# Stepwise edits to a minibinder against a bacterial CULT domain-containing protein

The target is a CULT domain-containing protein from bacteria.

Target sequence: MFLYISHHSNQIQNKTDFLRETSKEQEKVVDEEEVIVCRNCKSVITTLDKVISQNGKHIHFFVNPLGIIFEIGCFLSAKGCVETGDSTLEYTWFPGYEWRISTCSSCNLHLGWRYSSGAKSFYGLILERLLY

Starting binder sequence: SLERAIDLLFEYFRDILQKEGGFSDEEIRRILAYIVELFGGNFPSPEEFFEAAVNSPSFKEQIRLAIEARRAQRQ

Co-folded model of the target and the binder:
């Protein structure tokens, strides 16, 4: 269960709403999902409830042949991203997944890659370029 | 190394970026460094990365976008 500080009074409201709900459908008290924003422009990229594991872990470290080290977090979705270019399997870090460049939709900062394999997809986002 | 890959790409793209976009050598190297970072994979060497990049529609698209952005700013 996600509880967000900006809705602290909502925990008390939840108890009140639960008691009223015995005669009608309980309306979930607003839980503000913890947002994850672009480090450059602060636009919302994704939320903590989108964190997933891929290949048994959420966080992966990769080094490309140019010596750039990426700390990648895996996310089910990232609505604040846009993808460019064609999808490719070429030298993919996640076997079986094609990748596309993913950037911030507001400021175009490179945030990572979208990975796709048939109907499955996820985002590998460069964690140091995000703010929680 | 990043320096080696950038040097290969510079030699390949300098003419078109200078002539079509009016970019200086310093600007070209910055553009190429940005675009190189966008490629996330297990490339075995700078030379193999260079071959992949020059044959990549995604890489070429980034080059085209840089030229178009410069042209939109210039008369």
């Amino acid at each position: 269960m996600f509880l967000y500080i900006s809705h602290h009074s909502n925990q008390i409201q939840n108890k009140t709403d639960f008691l009223r709900e015995t005669s009608k459908e309980q309306e979930k008290v607003v839980d503000e999902e913890e947002v994850i924003v672009c480090r450059n422009c602060k636009s919302v990229i994704t939320t903590l409830d989108k964190v997933i594991s891929q290949n048994g872990k959420h966080i992966h470290f990769f080094v490309n042949p140019l010596g750039i080290i990426f700390e990648i977090g895996c996310f089910l979705s990232a609505k604040g991203c846009v993808e460019t270019g064609d999808s490719t399997l070429e030298y993919t870090w996640f076997p079986g997944y094609e990748w596309r460049i993913s950037t911030c939709s507001s400021c175009n900062l490179h945030l990572g890659w979208r990975y796709s394999s048939g109907a499955k997809s996820f985002y590998g986002l460069i964690l140091e370029r995000l703010l929680y | 190394s990043l320096e080696r890959a950038i040097d290969l790409l510079f030699e390949y793209f300098r003419d078109i970026l200078q002539k079509e976009g009016g970019f200086s050598d310093e600007e070209i190297r910055r553009i190429l460094a940005y675009i190189v970072e966008l490629f996330g994979g297990n490339f075995p060497s700078p030379e193999e990365f260079f071959e992949a990049a020059v044959n990549s529609p995604s890489f070429k698209e980034q080059i085209r976008l840089a030229i178009e952005a410069r042209r939109a700013q210039r008369q």

All structures and binding outcomes here are computed predictions, with no experimental measurements behind them.

## Step 1: Leu38→Phe/Phe39→Leu/Phe49→Met

The Leu38→Phe/Phe39→Leu/Phe49→Met variant is predicted to bind worse than the starting design, which remains the incumbent. Originally, binder Leu38 ends helix 2 against target Ile101 and His110, with a backbone hydrogen bond to target Trp113. Binder Phe39 rests on target Trp99, while Phe49 has no stable partner. The variant cannot be placed reliably, so the responsible edit is unclear.

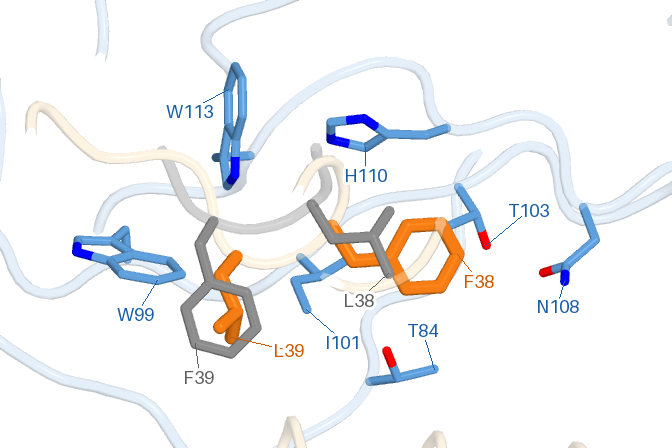
Leu38→Phe/Phe39→Leu overlaid on the earlier pose near target Trp99, Ile101, His110 and Trp113, with old side chains gray, new ones orange and target residues blue. Here and below, any dashes link polar atoms that lie close in one sampled model; some don't hold up in repeat predictions, and the text doesn't count them.

## Step 2: Gly41→Ala/Asn42→Glu/Phe43→Tyr

With Gly41→Ala/Asn42→Glu/Phe43→Tyr, predicted binding is reduced. In the incumbent's loop, Gly41 and Asn42 hydrogen-bond to target Trp93, Asn42 pairs backbones with target Tyr91, and Phe43 lies against target Pro65 and Tyr91. The variant has no dependable binding geometry, possibly because the loop changes shape, and is discarded.

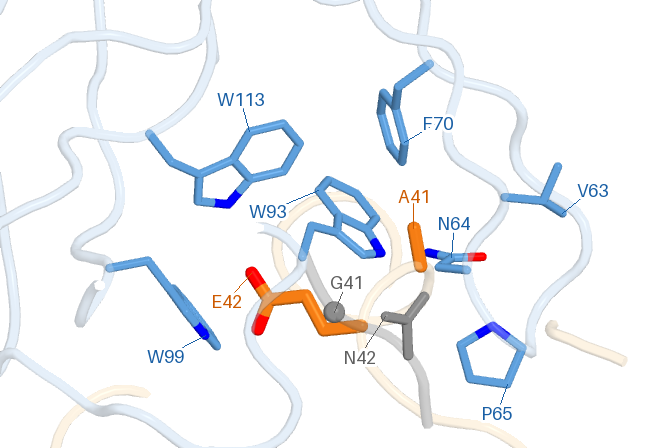
Gly41→Ala/Asn42→Glu overlaid on the earlier pose near target Val63, Pro65 and Trp93.

## Step 3: Lys19→Arg/Arg30→Ala/Phe43→Gln

Lys19→Arg/Arg30→Ala/Phe43→Gln is inferior by the score and is dropped. Of the replaced binder residues, only Phe43 steadily contacts the target. Polar glutamine is probably a poor substitute for a ring against target Pro65 and Tyr91, although the variant's placement is too uncertain to confirm this.

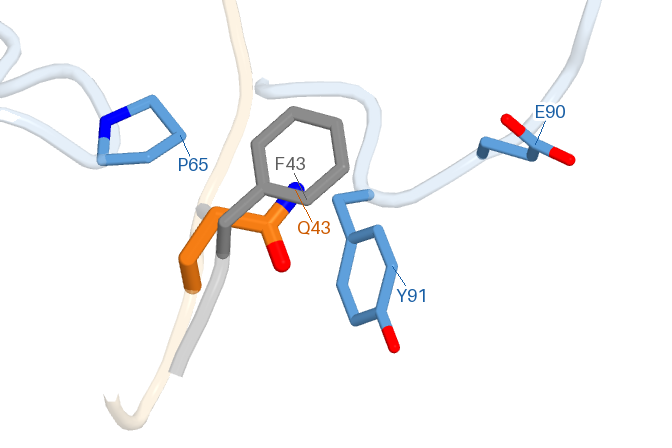
Phe43→Gln beside target Pro65, Glu90 and Tyr91.

## Step 4: Ser1→Leu/Glu48→Arg

The binder carrying Ser1→Leu/Glu48→Arg is predicted to bind more weakly. In the incumbent, which stays, Ser1 grazes target Pro65 and Glu48 in helix 3 hydrogen-bonds to target Tyr91. An arginine side chain cannot accept that bond, which may contribute, but no reliable complex emerges.

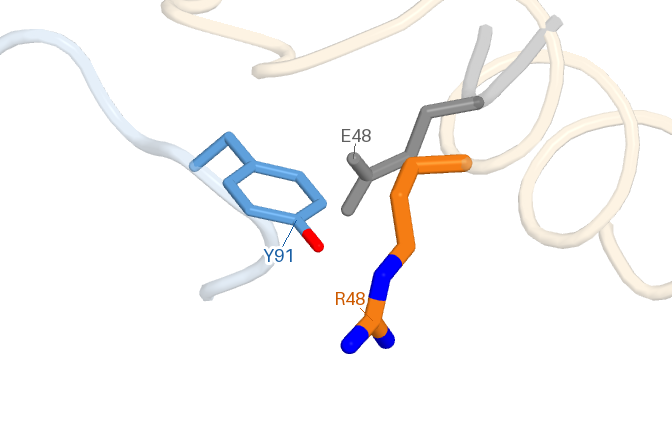
Glu48→Arg beside target Tyr91.

## Step 5: Gly40→Pro/Ala52→His/Ser58→Ile

Gly40→Pro/Ala52→His/Ser58→Ile is predicted to bind far more tightly and becomes the incumbent. Where the binder's loop glycine only skims a cluster of aromatic rings, Pro40 nestles against target Trp93, Trp99 and Trp113. In helix 3, binder His52 reaches target Glu90 and Tyr91, whereas alanine scarcely meets Glu90. In helix 4, binder Ile58 trades serine's hydrogen bond to the target Asp86 backbone for packing against target Thr88 and Trp99.

Binder Gly41 and Asn42 lose their hydrogen bonds to the target. The added packing plausibly outweighs this, since proline's rigid ring suits tryptophan faces, but no single edit can be credited.

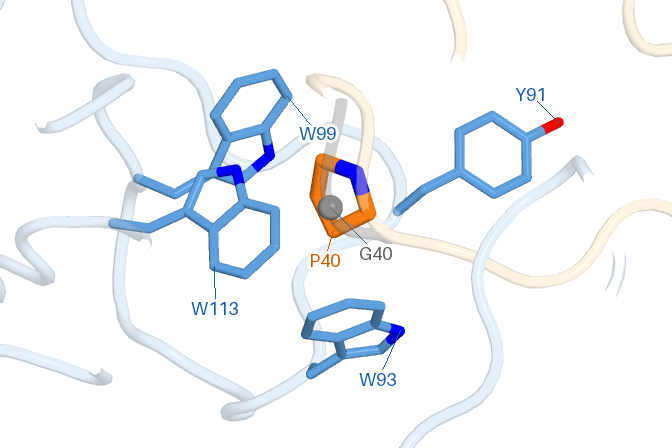
Gly40→Pro among target Tyr91, Trp93, Trp99 and Trp113.

## Step 6: Phe49→Tyr

Phe49→Tyr reduces predicted binding and is not kept. Binder Phe49, in helix 3, now rests on target Pro65. Tyrosine does the same, and binder Glu48 gains a hydrogen bond to target Tyr91, so the contacts do not explain the decline.

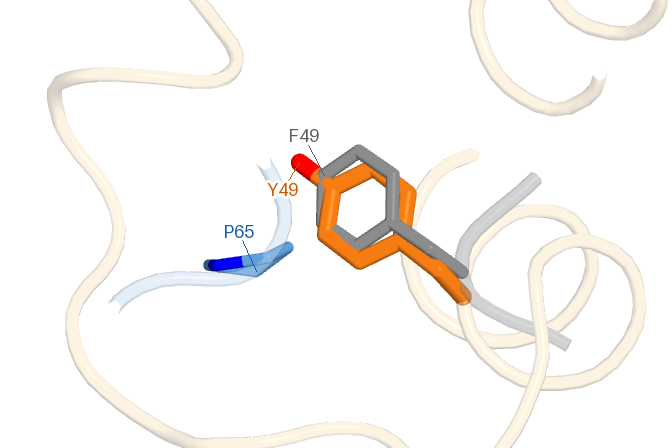
Phe49→Tyr beside target Pro65.

## Step 7: Ala5→Leu/Glu61→Gln

Ala5→Leu/Glu61→Gln is superior by the score, and both edits are carried forward. Neither original residue has a lasting target contact. Binder Leu5, in helix 1, now brushes target Pro65, and binder Gln61, in helix 4, brushes target Thr84 and Gly85. Added nonpolar surface or the removal of a negative charge could account for the gain.

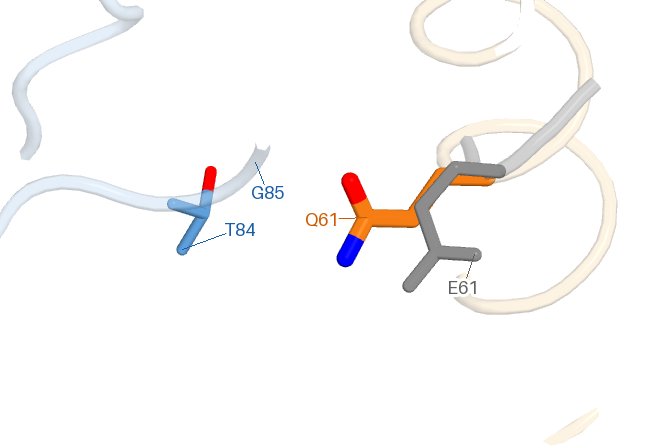
Glu61→Gln beside target Thr84 and Gly85.

## Step 8: Asn42→Pro

The Asn42→Pro variant is predicted to bind worse, leaving the incumbent in place. Either loop residue makes only glancing contact with target Val63, Tyr91 and Trp93. The cost may instead lie in the binder's backbone, which proline restricts and deprives of an amide hydrogen.

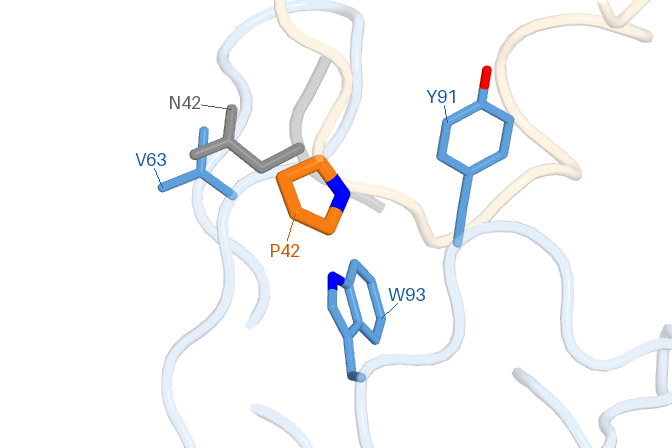
Asn42→Pro near target Val63, Tyr91 and Trp93.

## Step 9: Glu37→Leu/Asn42→Asp

After Glu37→Leu/Asn42→Asp, predicted binding is reduced and the incumbent stands. Binder Glu37, in helix 2, lies against target Phe70 and forms a salt bridge with target Arg129. Leucine gives up both for target Leu66 and Ile68. Binder Asp42 remains peripheral, and His52 gains a hydrogen bond to target Glu90. The lost charge pair is a likely cause, though it is not isolated.

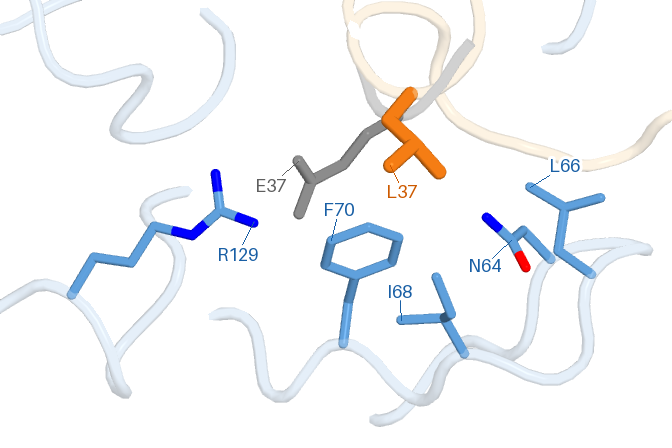
Glu37→Leu among target Leu66, Ile68, Phe70 and Arg129.

## Step 10: Leu38→Gln/Ile58→Lys

Leu38→Gln/Ile58→Lys leaves predicted binding essentially unchanged and is not adopted. Binder Gln38 preserves leucine's contacts, while Lys58 still meets target Thr88 and Trp99 and adds a hydrogen bond to the target Asp86 backbone. Binder Glu37 and Ser56 gain hydrogen bonds to target Asn64 and Glu90, respectively, but Pro40 loses its packing against target Trp113. The methylene groups of long polar side chains may stand in for nonpolar ones here, or gains and losses may cancel.

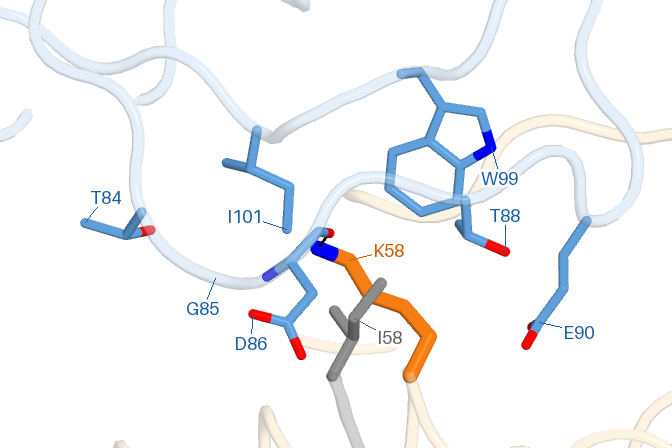
Ile58→Lys near target Asp86, Thr88 and Trp99.

## Step 11: Gly41→Asp/Phe49→Trp

Gly41→Asp/Phe49→Trp is far inferior by the score and is rejected. Binder Gly41 sits close to target Val63, Asn64, Pro65, Tyr91 and Trp93, where a charged side chain may not fit. Tryptophan at binder position 49 might also crowd target Pro65. Without a credible placement for the variant, both ideas remain inferences.

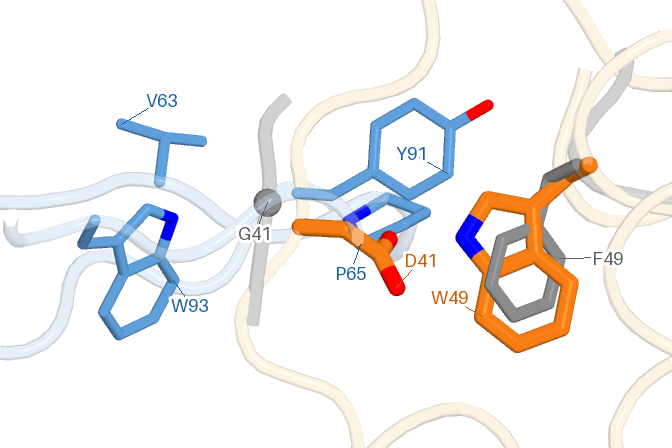
Gly41→Asp/Phe49→Trp near target Val63, Pro65, Tyr91 and Trp93.

## Step 12: Glu37→Arg/Phe39→Tyr/Phe43→Ile

With Glu37→Arg/Phe39→Tyr/Phe43→Ile, the binder is predicted to bind far more weakly, so the incumbent is retained. The edits reverse the charge facing target Arg129, add a hydroxyl near target Trp99 and remove the ring lying on target Pro65 and Tyr91. Any of these could explain why no well-defined complex results.

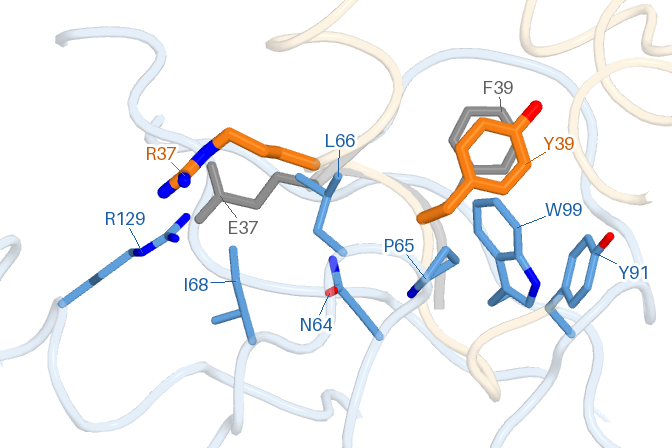
Glu37→Arg/Phe39→Tyr with target Leu66, Tyr91, Trp99 and Arg129.

## Step 13: Phe49→Tyr

Phe49→Tyr, now made in the binder carrying Leu5 and Gln61, is predicted to bind far worse and is dropped. The ring still meets target Pro65, and binder Glu37 adds contact with target Ile68, so the contacts again offer no explanation. The hydroxyl may be costly to bury.

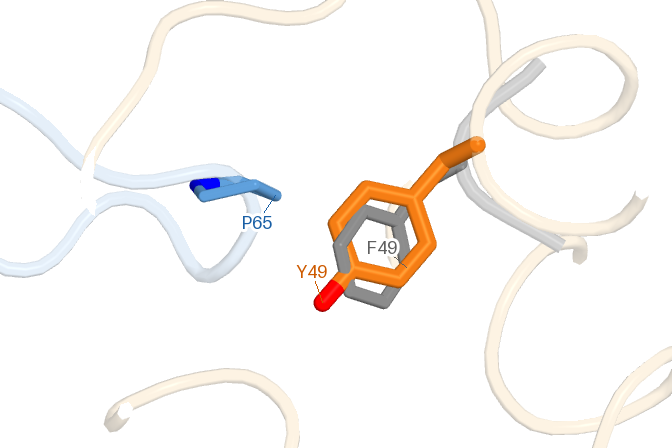
Phe49→Tyr next to target Pro65.

## Step 14: Leu38→Gly/Gln61→Phe

Leu38→Gly/Gln61→Phe sharply reduces predicted binding and is discarded. Binder Gly38 keeps the backbone hydrogen bond to target Trp113 but has no side chain to cover target Ile101 and His110, and binder Pro40 no longer rests on Trp113. Binder Phe61 settles against target Thr84 and Gly85, and Glu37 gains a backbone hydrogen bond to target Asn64. These additions apparently cannot offset the lost packing, and glycine may also loosen the helix.

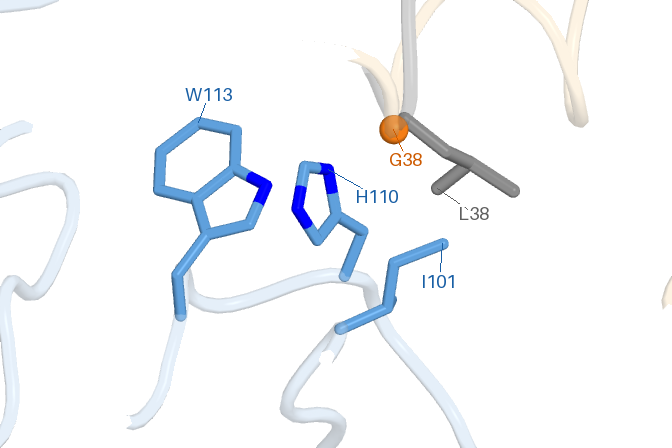
Leu38→Gly beside target Ile101, His110 and Trp113.

## Step 15: Tyr34→Asp/Leu38→Arg/Pro40→Ala

Tyr34→Asp/Leu38→Arg/Pro40→Ala is inferior by the score, and the incumbent stays. Binder position 34, in helix 2, loses faint contact with target Asn108 and His110, while Arg38 retains leucine's partners. Binder Ala40 remains among the target tryptophans and adds a backbone hydrogen bond to Trp99, and Gly41 and Asn42 recover their backbone bonds. Binder Ile58, however, no longer lies against target Trp99. Extra hydrogen bonds thus do not guarantee a better prediction, although the costly edit is not identified.

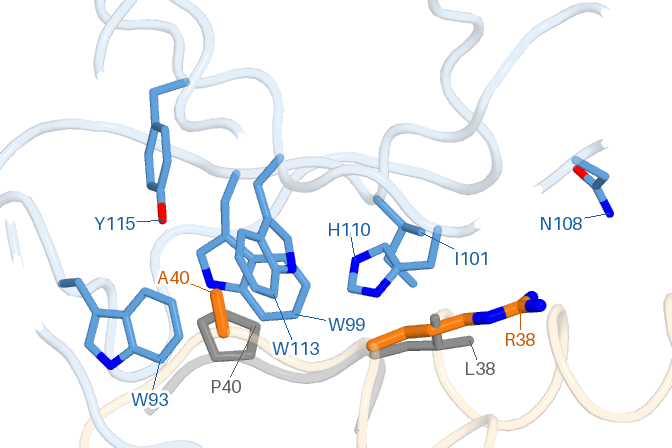
Pro40→Ala/Leu38→Arg among target Trp93, Trp99, Ile101, His110 and Trp113.

## Step 16: Leu2→Ala

Leu2→Ala improves predicted binding and is kept. Like leucine, alanine in helix 1 contacts target Leu66. Binder Leu5 now sits firmly against target Pro65, and binder Ile6 against target Leu66, suggesting that the smaller side chain lets the helix move closer.

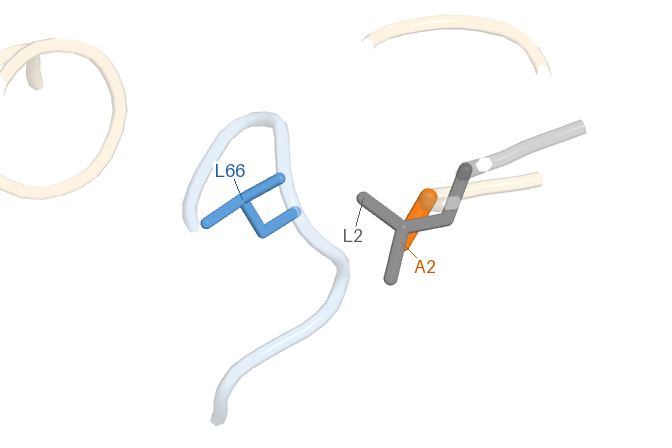
Leu2→Ala beside target Leu66.

## The final design and what the target favors

The best design carries Leu2→Ala/Ala5→Leu/Gly40→Pro/Ala52→His/Ser58→Ile/Glu61→Gln. It is predicted to bind far better than the start, with a confidently modelled interface.

Final binder sequence: SAERLIDLLFEYFRDILQKEGGFSDEEIRRILAYIVELFPGNFPSPEEFFEHAVNSPIFKQQIRLAIEARRAQRQ

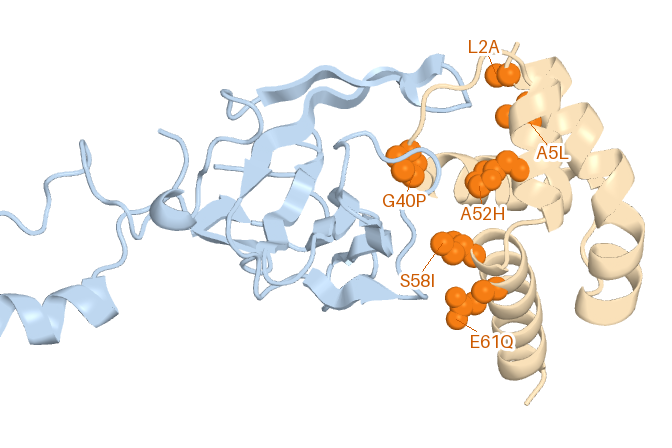
The final complex, with the target pale blue, the binder pale orange and side chains that differ from the start as orange spheres.

The predictions favor close packing on the target's aromatic cluster. Binder Pro40 meets target Trp93, Trp99 and Trp113, supported by binder Phe39 and Ile58 on Trp99 and His52 on target Glu90 and Tyr91. Binder positions 38 and 58 appear to need side chains long enough to pack, with glutamine and lysine tolerated as a pair. Acidic residues seem preferred at binder position 37, facing target Arg129, and position 48, facing target Tyr91.

Around target Pro65 and Leu66, the predictions favor a nonpolar surface formed by binder Leu5, Ile6, Val36, Phe43 and Phe49, with a small residue at position 2. They disfavor tyrosine at binder position 49 and proline at 42. On the weaker evidence of combined edits, they also discourage adding a side chain to binder Gly41, removing that of Leu38, losing the charge of Glu37, or replacing Phe39 or Phe43.